# Side-chain replacements in a nanobody against a GFA family protein

The target is a GFA family protein from Pseudomonadota.

Target sequence: MIILGGCLCGRVRYRVDGSLGPLVYCHCVQCRKAQGVGFAANVPVPMHNFEIVTGTEFVKGYCASPDKTRYFCANCGAPLYSHVTGAANIRLRVGSVDGAPTLTPSAHIFMSSKAPWIMIADDLPQYPQREPGRN

Starting nanobody (VHH), numbered sequentially along the chain: QVQLVESGGGLVQAGGSLRLSCAASRSVSNILFMGWYRQAPGKQRELVADILSDGDTYYADSVKGRFTIARDNAKNTAYLQMNSLKPEDTAVYYCNALIEDDYRILLWGQGTQVTVSS

Predicted structure:
């Protein structure tokens, strides 16, 4: 299965060769600031299944934490993915995936820093910190 | 299906000029960008220039000041004016475009040979 995506302006294009992992909503303060909304919606993708097809020149990273880099398009600012140093997976921002793929959210994490203006109406598991079994 | 039709390559002496053209074979609702990559023998394909729908441009450092990219949105066509050509510019030049209808589609042209003799 090939999944395509990219940034808003189109300069960065990527592909995923394989399925996307479980969708997680992260409410941590850094994700709120990086996304400009109340949370980040991410899936794990094995690094060997992820490839920048065009526009590598426009991929820029920012480290707000010692081991985690958040990647975005330097031209349009659209967030794309993050990676923790040494992790086998990247965390893909699902809003950057082409089309509107049907994904099932699996959890809310870092609920201890949830923005009060975000109303959760689903019955998903809620964790104060990371979800079990992450990697 | 939409195809990219390229033209304008050829043989030219160093210091000369060529103009490449790339046209979409039919009208499409939105072309987010158009651009050129090039590939010399034994080398990886590299981005030369692109132009976004709003006119914003990018140029590789190796071609800055010598190449100019332009776009005619009404004709779904991009042009690459290549001036002050050097033997190092010898390559196959591939047009590409990102088209948005229902989904985003990255298209490549067939390639155009540019040969710059010393």
């Amino acid at each position: 299965m090939i999944i395509l995506g990219g940034c808003l302006c189109g300069r960065v294009r990527y592909r995923v060769d394989g399925s996307l992992g479980p969708l997680v909503y992260c409410h941590c303060v850094q994700c709120r600031k990086a996304q400009g909304v109340g949370f980040a919606a991410n899936v794990p993708v094995p690094m060997h299944n992820f490839e920048i097809v065009t526009g590598t020149e426009f991929v820029k990273g920012y480290c707000a934490s010692p081991d985690k880099t958040r990647y975005f398009c330097a031209n349009c600012g659209a967030p794309l993915y993050s990676h923790v140093t040494g992790a086998a997976n990247i965390r893909l921002r699902v809003g950057s995936v082409d089309g509107a793929p049907t994904l099932t959210p699996s959890a809310h994490i870092f609920m201890s820093s949830k923005a009060p203006w975000i109303m959760i109406a689903d019955d998903l598991p809620q964790y104060p910190q990371r979800e079990p079994g992450r990697n | 299906q939409v195809q990219l039709v390229e033209s304008g390559g050829g043989l030219v002496q160093a210091g000369g000029s060529l103009r490449l053209s790339c046209a979409a074979s039919r009208s499409v609702s939105n072309i987010l960008f158009m651009g050129w990559y090039r590939q010399a023998p034994g080398k990886q394909r590299e981005l030369v220039a692109d132009i976004l729908s709003d006119g914003d441009t990018y140029y590789a450092d190796s071609v800055k000041g010598r190449f100019t990219i332009a776009r005619d949105n009404a004709k779904n066509t991009a042009y690459l004016q290549m001036n002050s050509l050097k033997p190092e510019d010898t390559a196959v030049y591939y047009c590409n475009a990102l088209i948005e209808d229902d989904y985003r589609i990255l298209l490549w042209g067939q390639g155009t040979q540019v040969t710059v003799s010393s």

All structures and effects on binding here are a prediction model's presumably sensible estimates, not measurements.

## Y58→T and Y103→L

The first candidate combines Y58→T in the nanobody's CDR2 with Y103→L in CDR3, and is expected to reduce affinity sharply. In the starting design, Y58 rests against the target's F58, while Y103 has no consistent partner. The candidate cannot be placed on the target reliably. Threonine may be too small to stand in for the ring at 58, though the two replacements cannot be judged separately.

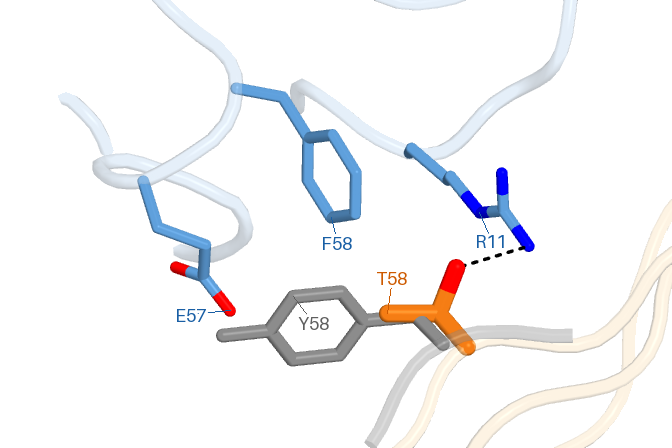
Y58→T beside target R11, E57 and F58, with the old side chain in gray, the new one in orange and target residues in blue. These views use one predicted model apiece and draw its polar contacts as dashes; the text follows the consensus of the predictions, so the two can differ.

## D50→I

D50→I, in CDR2, is computed to be highly unfavorable. The aspartate forms a salt bridge with the target's R11, and with isoleucine there the binding mode becomes uncertain. A hydrocarbon cannot balance arginine's positive charge, so this single replacement suggests that the salt bridge anchors the interface.

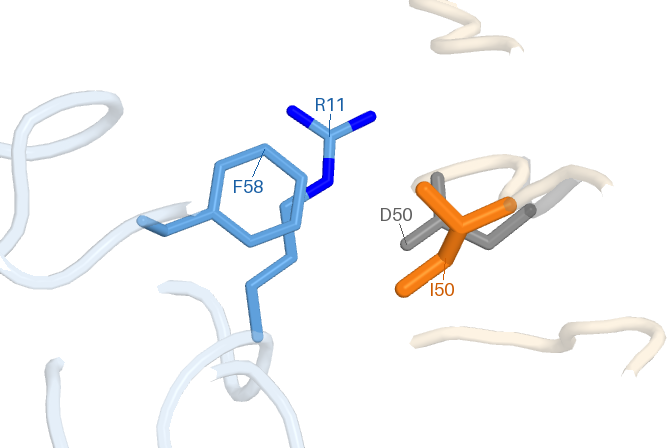
D50→I, overlaid on the earlier design's pose, with target R11 and F58.

## L52→D and Y58→E

With L52→D and Y58→E in CDR2, the nanobody is a far poorer predicted binder. L52 originally lies against target R11 and Y58 against target F58, but the candidate yields no dependable complex. Extra negative charge might seem attractive near an arginine. Here, however, it comes at the price of nonpolar surface, and it may crowd a region where the binder's D50 and D56 already pair with R11.

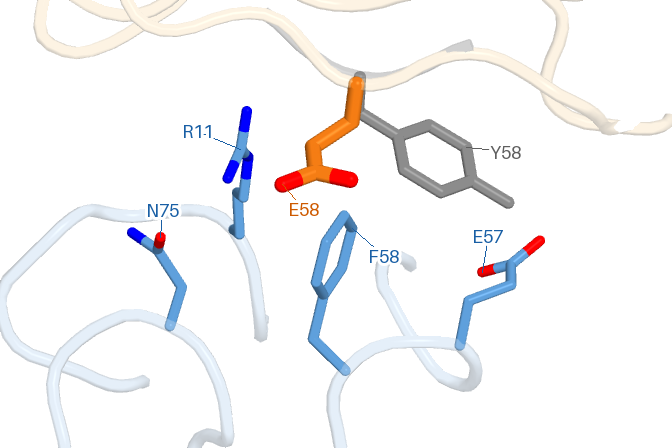
Y58→E, overlaid on the earlier design's pose, with target R11, E57, F58 and N75.

## F33→Y and D50→N

Pairing F33→Y in CDR1 with D50→N is expected to reduce affinity greatly. F33 sits against target G10 and D50 pairs with target R11; where their replacements would sit is unresolved. Asparagine keeps roughly the shape of aspartate without its charge, while tyrosine adds a hydroxyl near the target's backbone. Either could be costly.

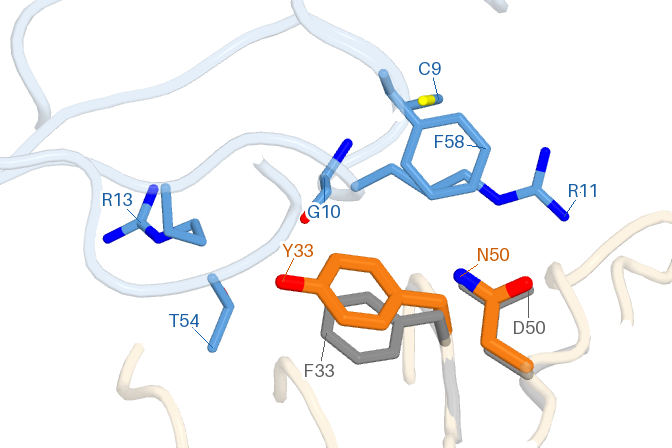
F33→Y and D50→N, overlaid on the earlier design's pose, with target C9, G10, R11, R13, T54 and F58.

## L32→V and D56→S

The candidate carrying L32→V in CDR1 and D56→S in CDR2 is a poorer predicted binder. Position 32 stays peripheral, with leucine grazing target C9 and valine grazing target L8, C9 and G10. At 56, a salt bridge to target R11 gives way to a faint contact from neutral serine, a plausible source of the loss. The binder's L47 also parts from target E57.

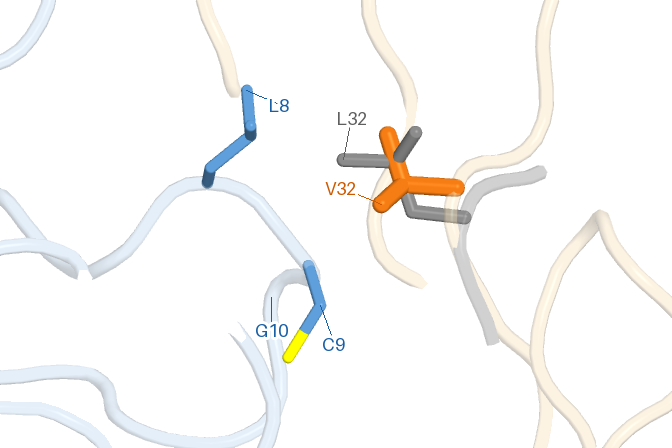
L32→V with target L8, C9 and G10.

## F33→I and D50→L

Together, F33→I and D50→L are computed to be unfavorable, so the starting sequence remains the best design so far. The nanobody shifts on the target. I33 keeps the contact with target G10 and adds R13, while L50 meets target R13 in place of the salt bridge to R11.

Target R11 now pairs with the binder's D54, a hint of how readily it takes an acidic partner. The new contacts apparently do not make up for those lost, which include binder Y37 with target T54 and binder Y58 with target F58.

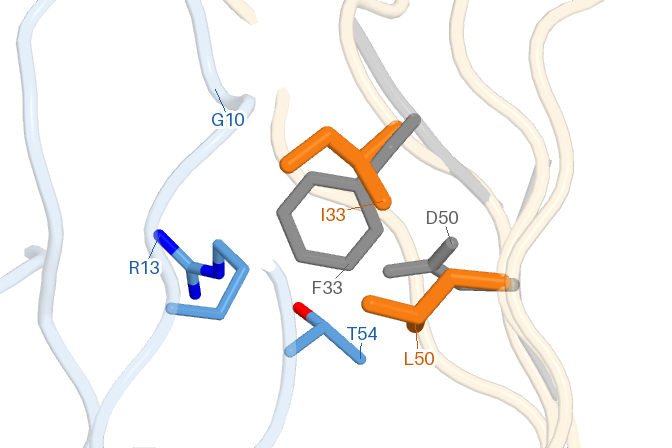
F33→I and D50→L with target G10, R13 and T54, the old binder overlaid on the new pose.

## F33→L and R104→Y

Combining F33→L with R104→Y in CDR3 is expected to enhance affinity, and both replacements are carried forward. R104 hydrogen-bonds to the backbone of target C7 and L8, but also brings a positive charge close to target R13. Y104 instead lies against target R13 and D98. Meanwhile, position 33 trades target G10 for R11.

An aromatic ring is a good neighbor for arginine's flat charged group, and relief from repulsion may outweigh the lost hydrogen bonds. Leucine may contribute too, so the gain belongs to the pair.

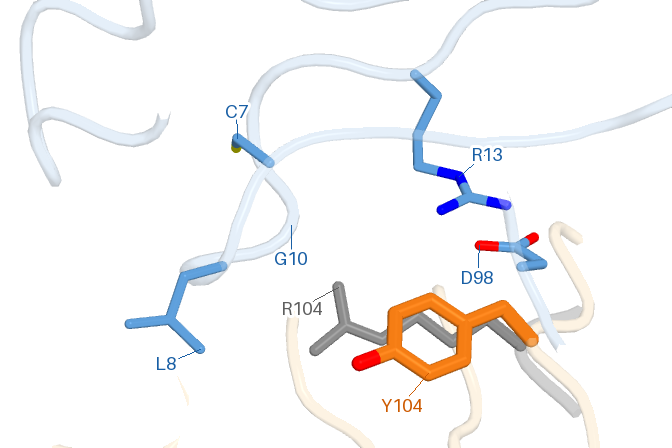
R104→Y with target C7, L8, G10, R13 and D98.

## Y103→G

Y103→G, in CDR3, gives a better predicted binder and joins the best design so far. Neither residue touches the target consistently, although the framework's L47 picks up a contact with target F58. Direct contacts at 103 do not explain the gain. Glycine's backbone freedom may let the loop settle more comfortably.

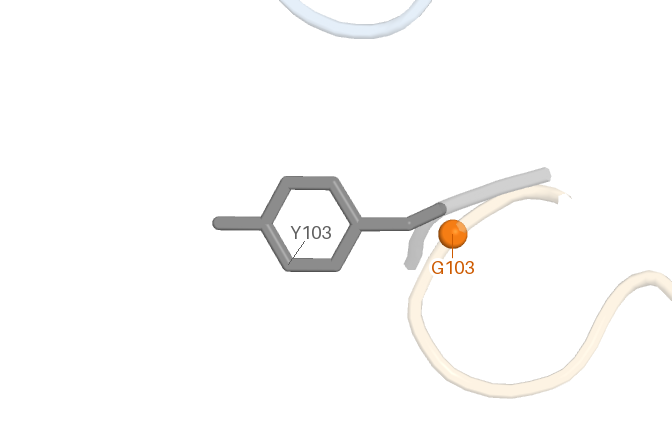
Y103→G, with no target residue near enough to be drawn.

## D50→G and N96→S

A large drop in affinity is expected from D50→G together with N96→S in CDR3. In the best design so far, D50 both presses against target R11 and pairs with its charge, whereas N96 only brushes target T54. The candidate has no well-defined placement. Removing the side chain at 50 is the likelier cause, given the result with isoleucine alone.

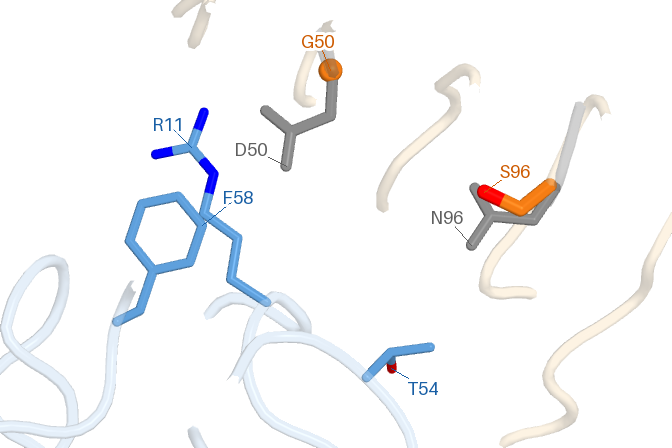
D50→G and N96→S, overlaid on the earlier design's pose, with target R11, T54 and F58.

## L33→Y and I99→P

L33→Y with I99→P in CDR3 is computed to be strongly unfavorable. Tyrosine keeps leucine's contact with target R11 and adds G10, while position 99 has no stable partner before or after. The losses lie elsewhere: binder L98 leaves target G10, and binder L47 leaves target E57 and F58. Proline restricts the backbone and lacks an amide hydrogen, so it may disturb its neighbors without touching the target.

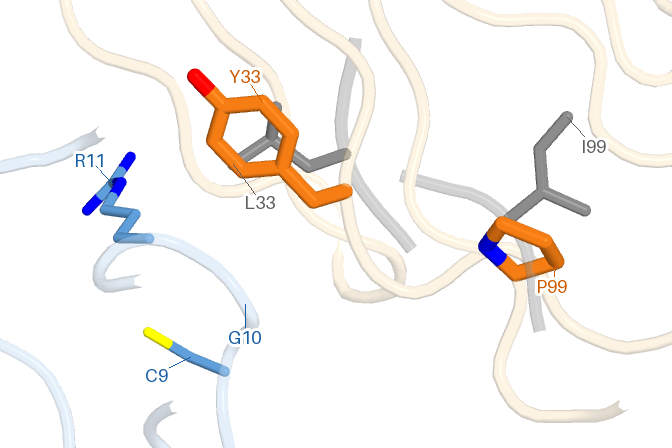
L33→Y and I99→P with target C9, G10 and R11.

## L33→Q and Y104→S

Introducing L33→Q and Y104→S makes a much poorer predicted binder. Glutamine does not maintain leucine's contact with target R11, and serine only skims target R13 and D98, which tyrosine covers. Although arginine is charged, its long stem and flat head also accept nonpolar neighbors. These polar replacements probably give up that kind of fit.

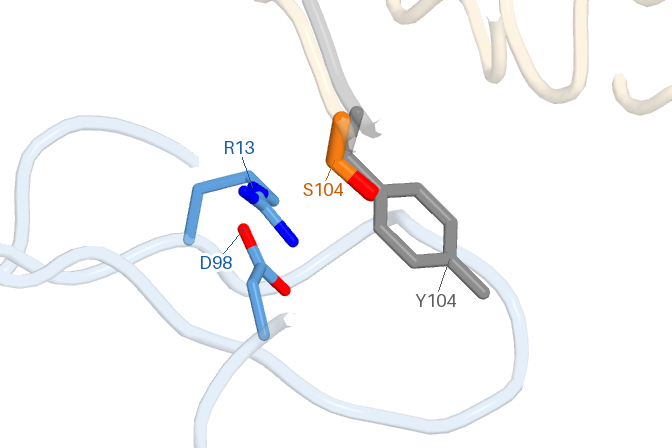
Y104→S with target R13 and D98.

## D50→E and Y58→P

The CDR2 replacements D50→E and Y58→P are expected to reduce affinity severely. The earlier arrangement, with D50 at target R11 and Y58 at target F58, gives way to an uncertain complex. Glutamate retains the charge but reaches farther, and proline removes a ring while constraining the backbone. This pair cannot tell us whether glutamate alone would be tolerated.

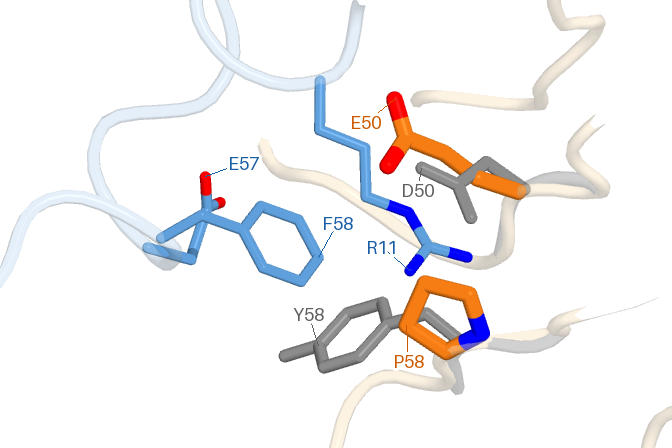
D50→E and Y58→P, overlaid on the earlier design's pose, with target R11, E57 and F58.

## I105→E

I105→E, in CDR3, is computed to be about neutral and is not adopted. Neither side chain holds a contact with the target, which may be why such a change in chemistry matters so little. The binder's L52 gains a contact with target C9, without evident benefit.

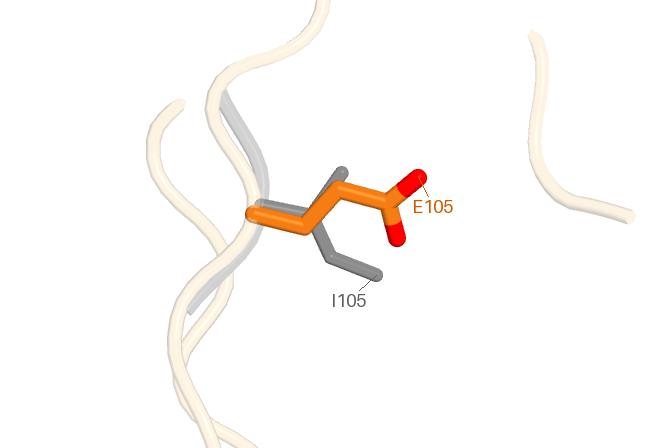
I105→E, with no target residue near enough to be drawn.

## L33→Y

On its own, L33→Y is expected to reduce affinity. Tyrosine reaches target G10 as well as leucine's partner R11, and binder L52 meets target C9, so the contacts do not account for the decline. The larger ring may simply fit less comfortably. The penalty is milder than with I99→P included, suggesting that proline adds a cost of its own.

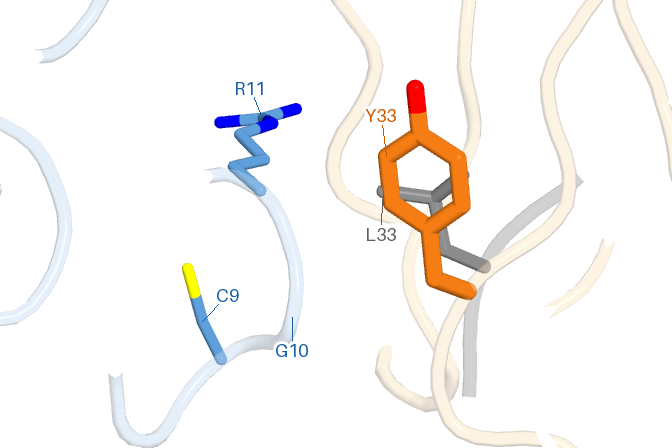
L33→Y with target C9, G10 and R11.

## L33→N and N96→Y

L33→N with N96→Y leaves predicted affinity essentially unchanged, and neither is kept. N33 gives up leucine's contact with target R11, instead resting on target G10 and hydrogen-bonding to the backbone of C9 and G10. Position 96 loses its light touch on target T54. Elsewhere, binder Y37 gains a hydrogen bond to the backbone of target G55, and D50 sits less snugly against target R11. The new polar bonds may roughly repay the lost packing.

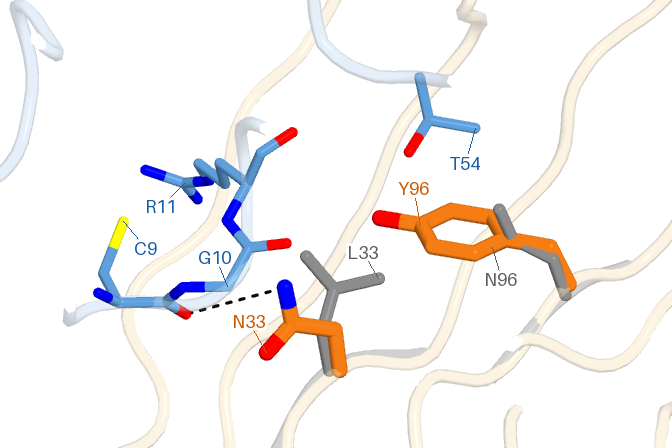
L33→N and N96→Y with target C9, G10, R11 and T54.

## D50→P and L106→R

The candidate with D50→P and, in CDR3, L106→R is a far poorer predicted binder. It removes the acid that pairs with target R11 and the leucine that covers target T54, and no trustworthy binding mode emerges. Losing the salt bridge could be enough, though a new positive charge near target R13 may add repulsion.

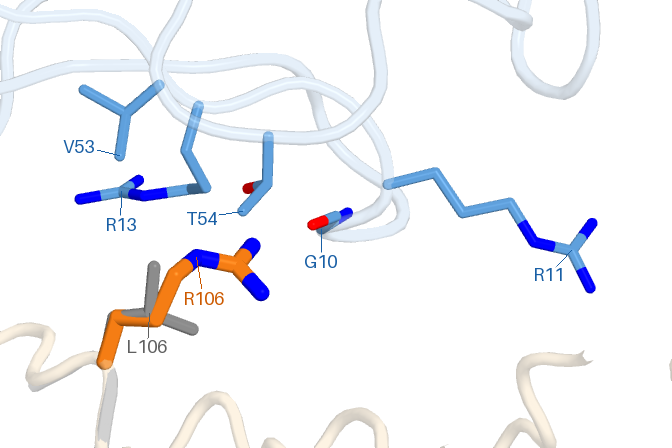
L106→R, overlaid on the earlier design's pose, with target G10, R11, R13, V53 and T54.

## L106→V

L106→V is computed to be unfavorable. Leucine reaches target T54, whereas valine makes only glancing contact with target R13. Binder L47 also loses target F58, while L52 gains target C9. Both leucine and valine are nonpolar, so reach and shape seem to be what matter here.

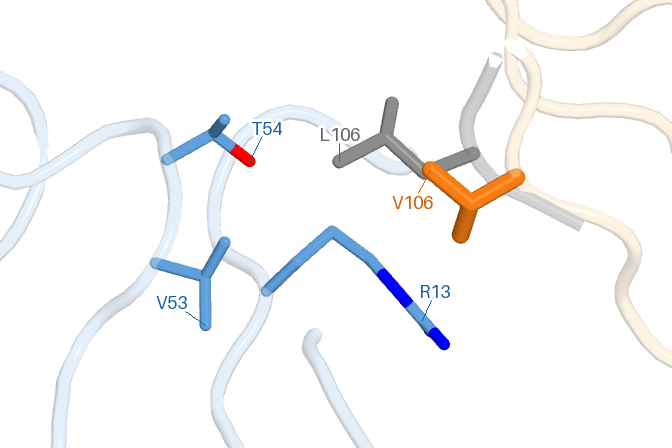
L106→V with target R13, V53 and T54.

## L98→V and D101→E

The CDR3 replacements L98→V and D101→E are expected to enhance affinity, and both are kept. Valine preserves leucine's contacts with target G10 and R13, and neither acid at 101 engages the target steadily.

The differences appear around them. Binder Y104 leaves target D98 to lie against target L8 and hydrogen-bond to its backbone. Binder Y37 bonds to the backbone of target G55, while L47 loses target F58. A shorter side chain at 98 may let its neighbors seat better, but a contribution from E101 cannot be excluded.

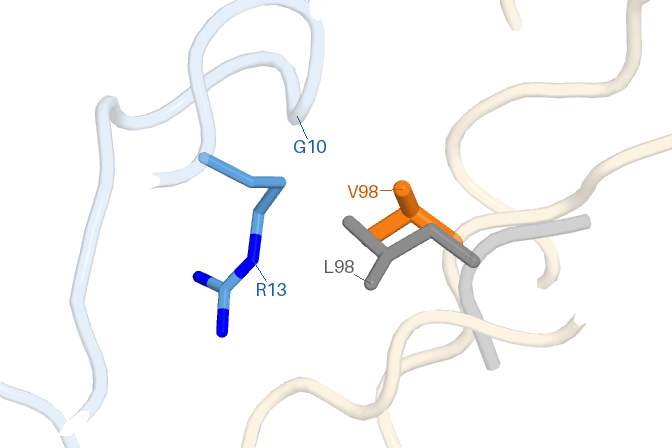
L98→V with target G10 and R13.

## The design with F33→L, L98→V, D101→E, Y103→G and R104→Y

The best design overall carries these five replacements. It is a far better predicted binder than the starting nanobody, and its interface is modelled with confidence.

Final sequence: QVQLVESGGGLVQAGGSLRLSCAASRSVSNILLMGWYRQAPGKQRELVADILSDGDTYYADSVKGRFTIARDNAKNTAYLQMNSLKPEDTAVYYCNAVIEEDGYILLWGQGTQVTVSS

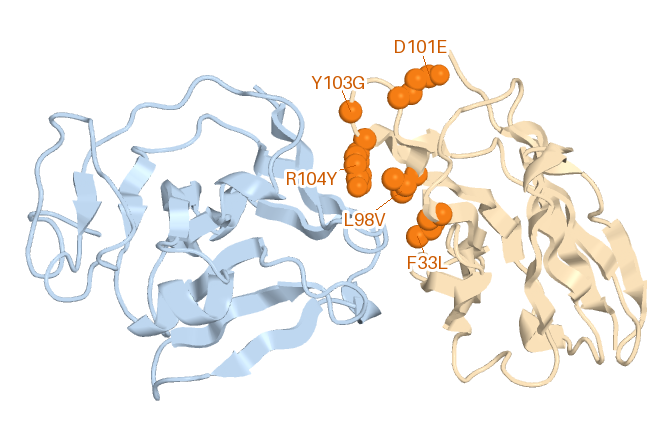
The whole final complex, with the target in pale blue, the binder in pale orange and side chains that differ from the start as orange spheres.

## What this target wants from a binder

The predictions favor surrounding target R11 with both charge and nonpolar surface: aspartates at binder positions 50 and 56, and leucines at 33 and 52. Every candidate that replaces D50 fares worse. At 33, leucine is preferred to tyrosine, while asparagine is tolerated alongside N96→Y.

Around target L8, G10 and R13, they favor a compact nonpolar residue at binder position 98 and a neutral aromatic at 104, each supported by paired replacements, with glycine at 103. Target T54 is covered by the binder's Y37, L106 and W108, and target E57 and F58 by the patch formed by binder L47 and Y58.

The predictions argue against removing the acids that face target R11 or shortening binder L106. With less certainty, because the evidence comes from pairs, they also discourage losing the binder's rings at 58 and 104, placing positive charge beside target R13, and putting proline in or next to the binding surface.